# A nanobody meets a RelE/StbE toxin

Our target was an addiction module toxin of the RelE/StbE family, from Lancefieldella rimae.

Here is its sequence: MTYEIRFTKTARRQIHEITFYLKKLGPAAANRFLENLRNQIKLLESGVIDYGKSHIKELAAVDIHSCLAGKYVLLYRVLDGTIVILSVFHGSQDYAKLFRESPCGV

The site combined a strand, from Glu4 to Phe7, with a helical surface. It offered hydrophobic side chains such as Phe7, Ile15, Leu34, Leu37 and Ile41, alongside charged ones such as Arg12, Lys23, Arg38 and Glu45.

We began with this nanobody of 122 residues: DVQLVESGGGSVQAGGSLRLSCAASGRTSSRHIMAWFRQAPGKEREFVVAINRFDGSTSYADSVKGRFTISVDNAKDTVYLQMNSLKPEDTAVYYCAADIFDLPDSKFYSYWGLGTQVTVSS

A model of the two together, with the target as the first chain:
């Protein structure tokens, strides 16, 4: 069983901004970030690993899942054979708060 | 796991038009974004245009806005670049590229075609 993967505009903007920022630090940092994301997207698509809902109570309450791609957290929802990547945050951020305050939300 | 094959290149006089095609195959989730880059002799590869094949959103380099149009036929897994009002400075090898993500630099794109030559004579 495989999932169709989609991204919100918010998630794509966040990935672009993170990549651009990391490129200024050096191409190796940006490449490492992108490769971690690509690998995690492939795992999600495969359906082999079920990461479950977020450990954060208010995110789990609205059916949001999370997983890691290196130091970054992917927030996503599962809908009838589709995984929608909602947001990407650095794991050190208060991403539950940032997600609630995002204009694109859930 | 993605293959990209460009076609439609050739020679044309300034002011003319060409239509490039990029036929894609392989893992669909690895090619949400499809882009055209170009490289003239002795210059770095430069961004031309990209399209998100799900929502149809596009971005164009300033040098080609109003002259070039990207489109996608998802049924054929093919992206087209309509190039109008061609100028000698558009002369380059045009490369199709693909990735999951919209990326700020050509060196981060995962998949590339072999390129097709476009020559615009004055």

Residues are numbered sequentially along each chain, without an antibody scheme. A script chose the edits and applied each step to the best design so far, which I'll call the template. Every structure and outcome here came from a model's prediction, with nothing measured at the bench.

## Around the CDR3 core

The first step, R31N/S106A, changed the binder's Arg31 in CDR1 and Ser106 in CDR3, neither of which had a lasting contact with the target. The pair ranked worse. The new residues made no lasting contact either, but others shifted. The binder's His32 left target Phe7 and Arg12 for the backbone of Ile5, and its Pro104 lost target Thr19, although its Ser30 gained a hydrogen bond to target Glu45. The cost may have come indirectly, through loop shape.

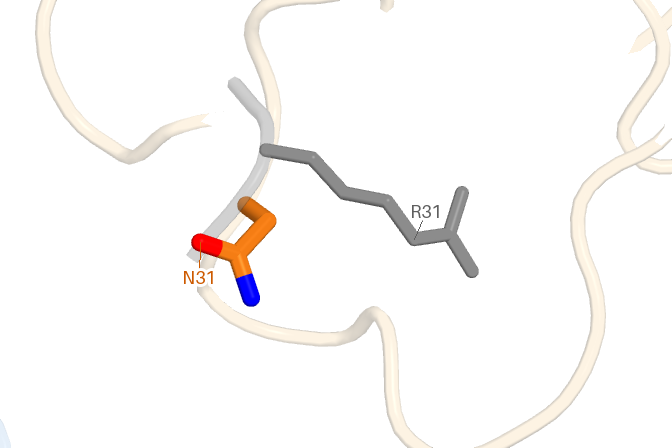
The R31N edit, with the old side chain gray and the new one orange; target residues are blue in these close-ups, but none lies near enough here. Only one of the repeated predictions is pictured each time, with dashes for its possible hydrogen bonds; the description keeps to bonds found in a majority of the models.

Next came D99Y in CDR3, where Asp99 formed a salt bridge with the target's Arg38. It was predicted to destabilize the complex severely. The model could no longer place the nanobody reliably, so there were no new contacts to read. Tyrosine is bulky and neutral, and the arginine probably needed a compact, negative partner.

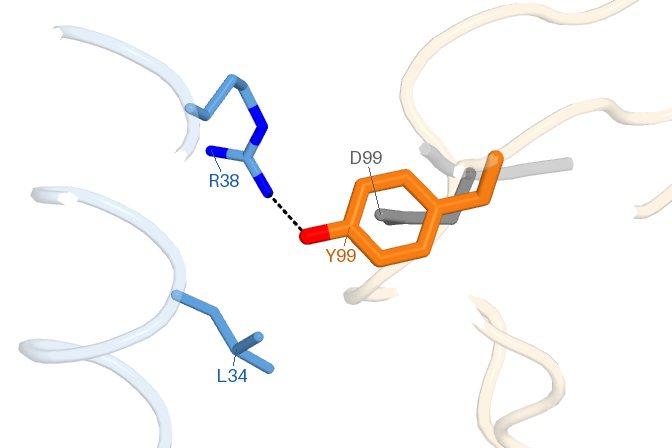
The D99Y edit beside target Leu34 and Arg38.

Further along CDR3, P104T replaced a proline that rested against the target's Thr19. The calculation strongly disfavored it and gave no dependable binding geometry. Proline restricts the backbone, so threonine may have loosened a turn that positioned the neighboring hydrophobic residues.

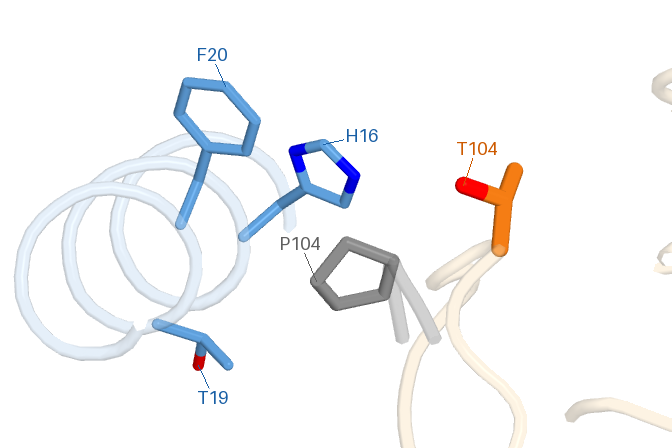
P104T laid onto the template's pose, with target His16, Thr19 and Phe20.

The fourth step was D55S/F101L. Asp55 in CDR2 only grazed the target's Lys9, whereas Phe101 in CDR3 sat among target Phe7, Ile15, Leu34 and Leu37. Predicted binding was much weaker, and the arrangement of the complex became uncertain. I suspect leucine was too small for that hydrophobic pocket, though the two edits were never separated.

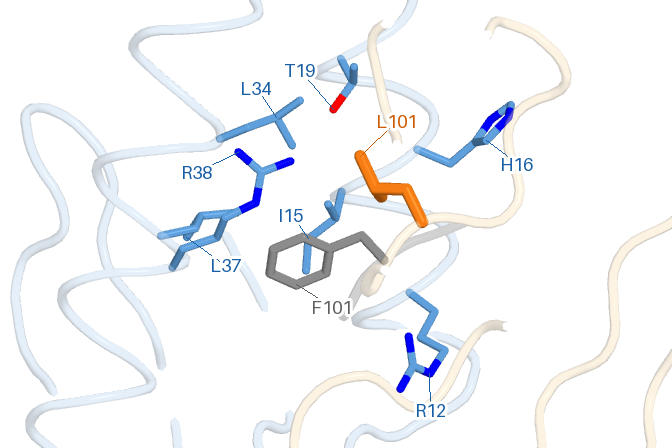
F101L overlaid on the template's pose, among target residues including Ile15, Leu34 and Leu37.

## CDR1 and the edge of the strand

H32K changed the CDR1 histidine that lay against the target's Phe7 and hydrogen-bonded to its Arg12. This step ranked far worse, with no trustworthy placement of the binder. Lysine would have brought a positive charge close to that arginine, so repulsion is a plausible explanation.

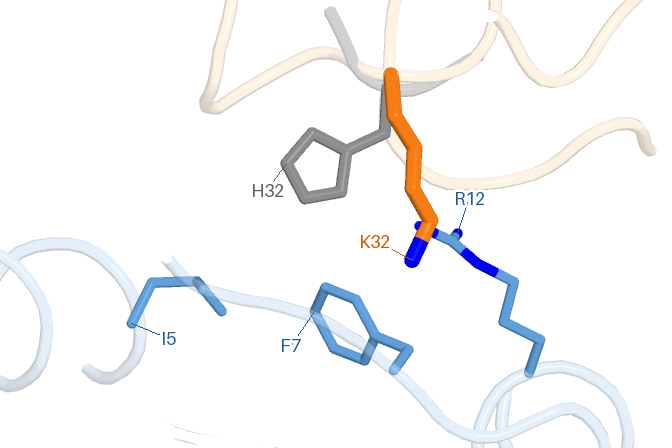
H32K superimposed on the template's pose, with target Ile5, Phe7 and Arg12.

Step six was S29I/S106A. Ser29 in CDR1 made a hydrogen bond to the target's Glu45, and Ser106 in CDR3 had no regular partner. The pair was predicted to diminish binding sharply. With no reliable structure, the contacts could not tell us which edit was responsible. Our template was still the starting design.

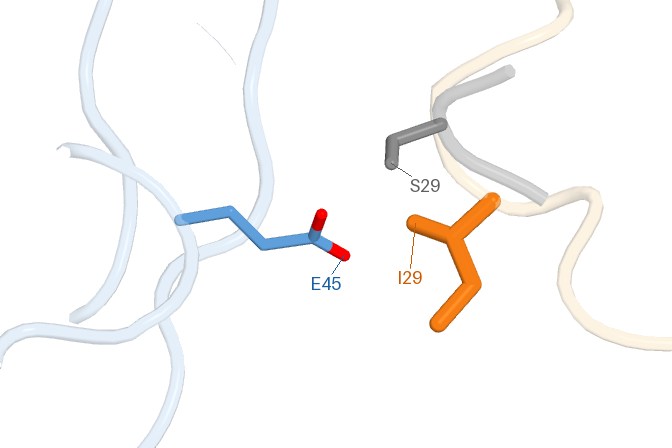
S29I laid onto the template's pose, next to target Glu45.

Step seven, S29I/Y109W, replaced that same serine facing target Glu45, together with CDR3's Tyr109, which had no persistent contact. This combination ranked better and became the template. Ile29 now nestled against the target's Ile5, Ile41 and Glu45, while Trp109 still found no steady partner. The binder's Arg27 gained a hydrogen bond to the backbone of target Lys42, though its His32 and Ile100 lost theirs to target Arg12.

Isoleucine plausibly helped by covering hydrophobic surface that serine could not. But notice that the same edit had just fared very differently in other company. Ala106 may have hurt, or Trp109 may have helped shape the loop, and the contacts did not settle which.

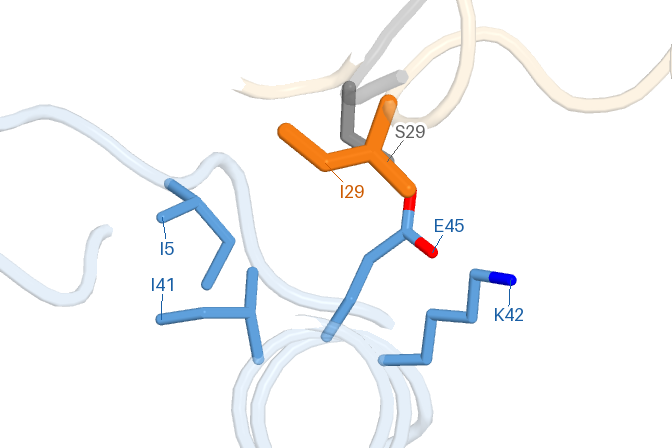
The S29I edit with target Ile5, Ile41, Lys42 and Glu45.

## The rim, from Lys23 to the strand

F54L/K107E changed two peripheral positions. In the new template, Phe54 in CDR2 just brushed the target's Ile5, and Lys107 in CDR3 skimmed target Pro27 and Asn31. The calculation favored the pair, and both edits were carried forward. The new contacts were light: Leu54 approached target Ile5 and Arg6, and Glu107 approached target Lys23, Pro27 and Asn31. Meanwhile, the binder's His32 lost target Phe7. Swapping a positive charge for a negative one near Lys23 made electrostatic sense, but the leucine may also have contributed.

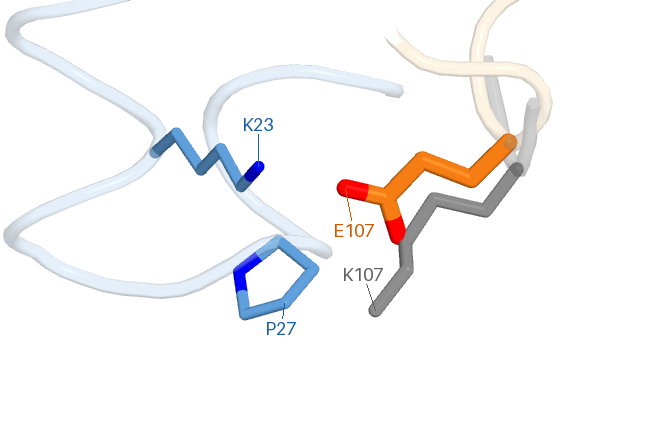
The K107E edit near target Lys23 and Pro27.

Close by in CDR3, D105S replaced the aspartate that formed a salt bridge with the target's Lys23. Predicted binding became far weaker, and the model could not settle on a docking arrangement. Serine can make hydrogen bonds but carries no charge, and the nearby Glu107 of the binder was apparently no substitute for the lost carboxylate.

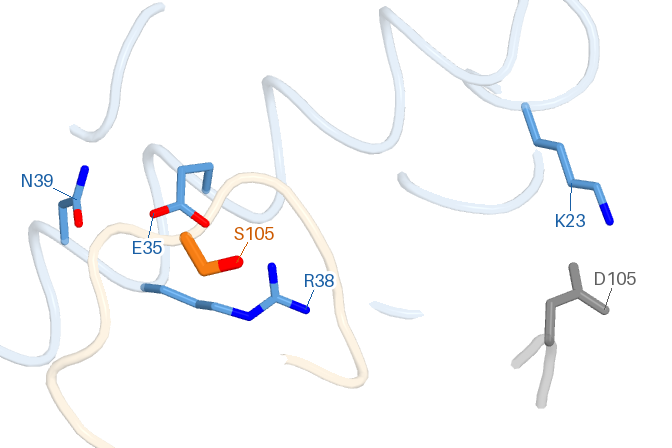
D105S overlaid on the template's pose, with target Lys23, Glu35, Arg38 and Asn39.

Step ten, H32Q, took us back to CDR1, where His32 by now had only a glancing contact with the target's Ile5. The edit was predicted to stabilize the complex, and it joined the template. Gln32 hydrogen-bonded to both the backbone of target Ile5 and to target Arg12, and the binder's Leu54 settled against target Glu4.

Because this edit came alone, we can give it the credit. Glutamine's neutral amide both donates and accepts hydrogen bonds, which probably suited a spot between a strand backbone and an arginine. That reading also fits the earlier result with positively charged lysine.

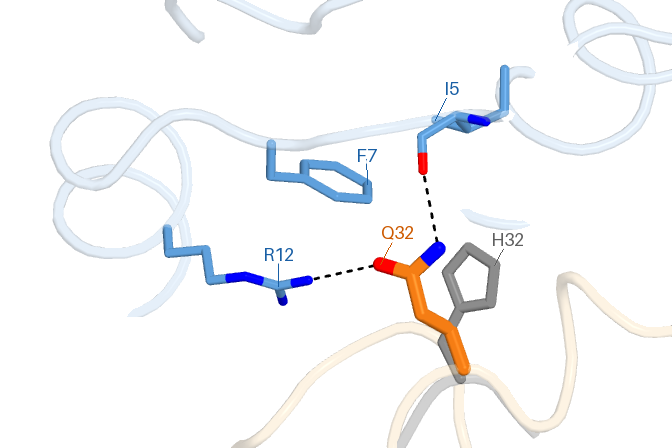
The H32Q edit with target Ile5, Phe7 and Arg12.

Then came L54I/S110G. Leu54 in CDR2 lay against the target's Glu4 and Arg6, and Ser110 in CDR3 hydrogen-bonded to target Arg38. The pair was heavily disfavored by the calculation, leaving no credible model of the interface. Glycine removed a hydroxyl and added flexibility, while isoleucine moved a branch closer to the backbone. Either could have spoiled the fit.

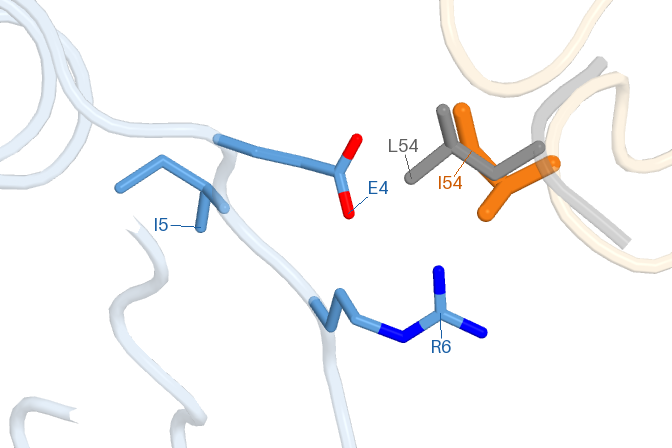
L54I superimposed on the template's pose, beside target Glu4, Ile5 and Arg6.

## The hydrophobic surface around Leu34 and Ile41

F108W enlarged a CDR3 residue whose ring touched the target's Thr19, Lys23, Ala30, Asn31 and Leu34, and whose backbone hydrogen-bonded to target Arg38. It ranked far worse, and the binder's position became doubtful. The likely lesson is that phenylalanine already filled this space, leaving little room for a second ring.

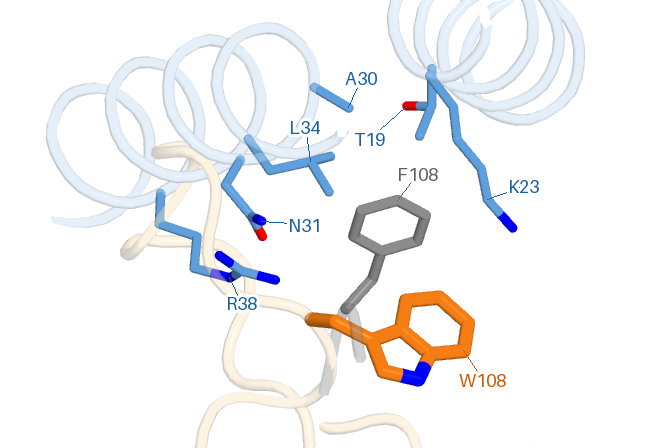
F108W laid onto the template's pose, with target Thr19, Lys23, Ala30, Asn31, Leu34 and Arg38.

In step thirteen, I29S/L54Y, the binder's Ile29 had been covering target Ile5, Ile41 and Glu45, and its Leu54 had been touching target Glu4 and Arg6. The edits were predicted to destabilize the complex greatly. Ser29 recovered its hydrogen bond to Glu45 but left the two target isoleucines, and Tyr54 kept only Arg6. The binder's Arg27 also let go of target Lys42. New contacts elsewhere, with target Phe7 and His16, evidently did not compensate. Lost packing at either edited position could explain the result.

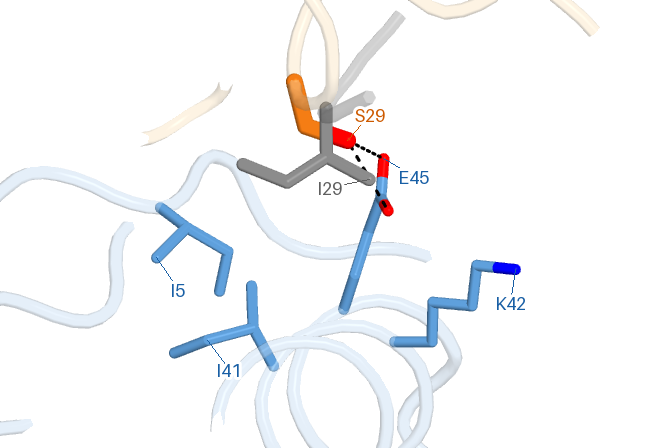
The I29S edit with target Ile5, Ile41, Lys42 and Glu45.

I100V/Y111K made two changes in CDR3. Ile100 was tucked against the target's Phe7, Arg38 and Ile41, while Tyr111 scarcely reached target Lys42. The step was predicted to diminish binding drastically, and no reliable pose emerged. Valine offered less hydrophobic surface, and the new lysine may have been repelled by Lys42, but their shares could not be separated.

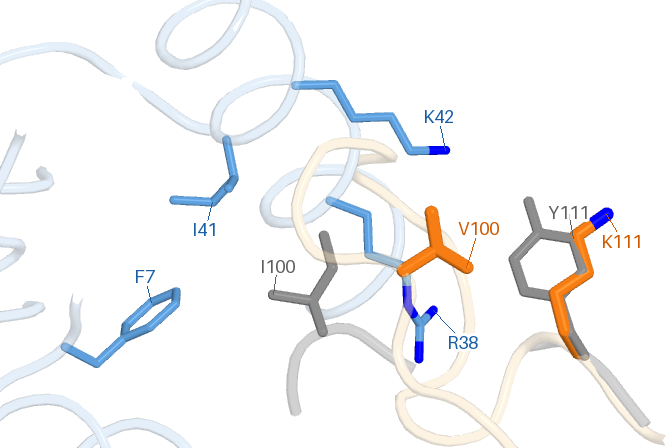
I100V/Y111K overlaid on the template's pose, with target Phe7, Arg38, Ile41 and Lys42.

Step fifteen, I29S/I100L, changed both binder isoleucines that met the target's Ile41. Ile29 also covered target Ile5 and Glu45, and Ile100 covered target Phe7 and Arg38. The design ranked worse. Leu100 kept the same neighbors and added a backbone hydrogen bond to target Arg12, whereas Ser29 held only Glu45. The binder's Arg27 lost its bond to the backbone of target Lys42, and its Leu54 lost target Glu4. Both returns to serine had now ranked lower, which suggested that packing at position 29 mattered, although neither edit came alone.

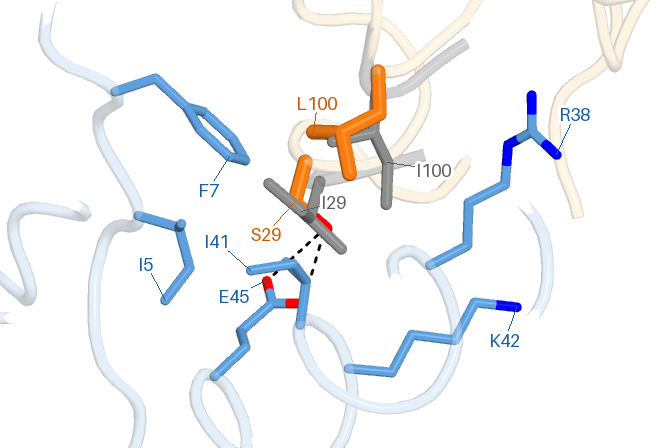
I29S/I100L with target Ile5, Phe7, Arg38, Ile41, Lys42 and Glu45.

Step sixteen was R27Q/I100V. Arg27 in CDR1 formed a salt bridge with the target's Glu45, lay along its Lys42 and bonded to that residue's backbone. The binder's Ile100 again met target Phe7, Arg38 and Ile41. Predicted binding was weaker. Val100 retained those partners, and Gln27 still touched Lys42 but lost the backbone bond and offered Glu45 only a hydrogen bond. The salt bridge from framework Asp1 to target Lys42 disappeared too. Lost charge pairing was a likely cause, though the smaller valine may have added to it.

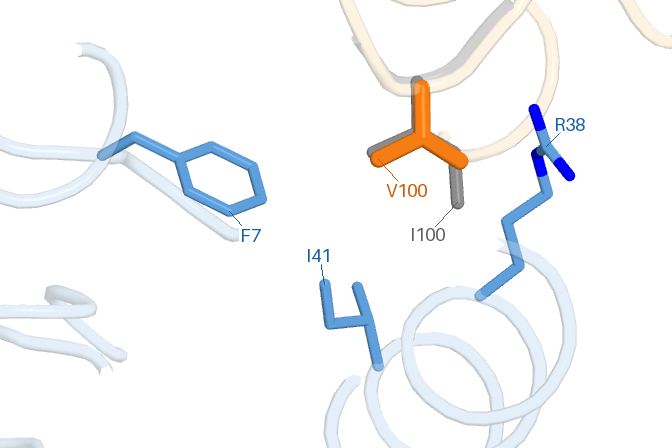
The I100V edit with target Phe7, Arg38 and Ile41.

## The interface as a whole

The best design was the template reached at step ten. It carried S29I/H32Q/F54L/K107E/Y109W, ranked far better than the start, and had a confidently predicted interface.

Here is that nanobody: DVQLVESGGGSVQAGGSLRLSCAASGRTISRQIMAWFRQAPGKEREFVVAINRLDGSTSYADSVKGRFTISVDNAKDTVYLQMNSLKPEDTAVYYCAADIFDLPDSEFWSYWGLGTQVTVSS

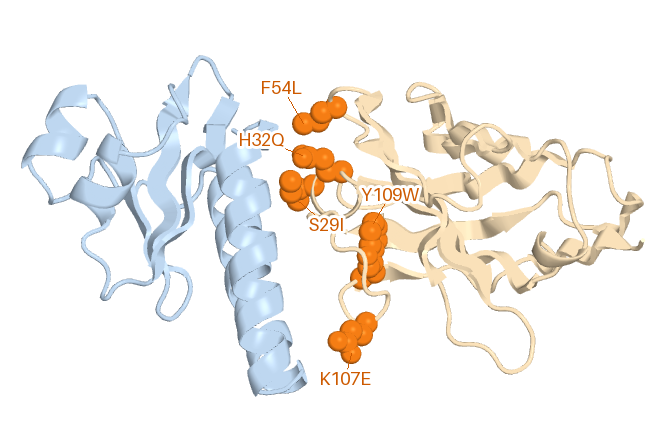
The whole final complex, with the target pale blue, the binder pale orange and the side chains that differ from the start as orange spheres.

So what did this target want from a binder? The predictions favored a hydrophobic CDR3 core of Ile100, Phe101, Leu103 and Phe108, spread over the target surface around Phe7, Leu34 and Ile41. Around that core, they favored acidic side chains facing the target's positive charges. The binder's Asp99 paired with target Arg38, supported by a hydrogen bond from binder Ser110. Its Asp102 paired with target Arg12, and in the final model both its Asp105 and Glu107 paired with target Lys23.

In CDR1, the predictions favored arginine at 27 for target Glu45, a hydrophobic isoleucine at 29 for target Ile5 and Ile41, and a neutral amide at 32 between the strand and target Arg12. In CDR2, they favored leucine at 54 against the strand. Of the retained edits, only H32Q was tested alone, so the others deserve more caution.

The calculations argued against removing the binder's negative charge at 99 or 105, putting lysine at 32, exchanging Pro104 for threonine or enlarging Phe108. With less certainty, they also argued against shrinking Phe101 or Ile100. Overall, they favored a closely fitted hydrophobic center, ringed by complementary charges and hydrogen bonds.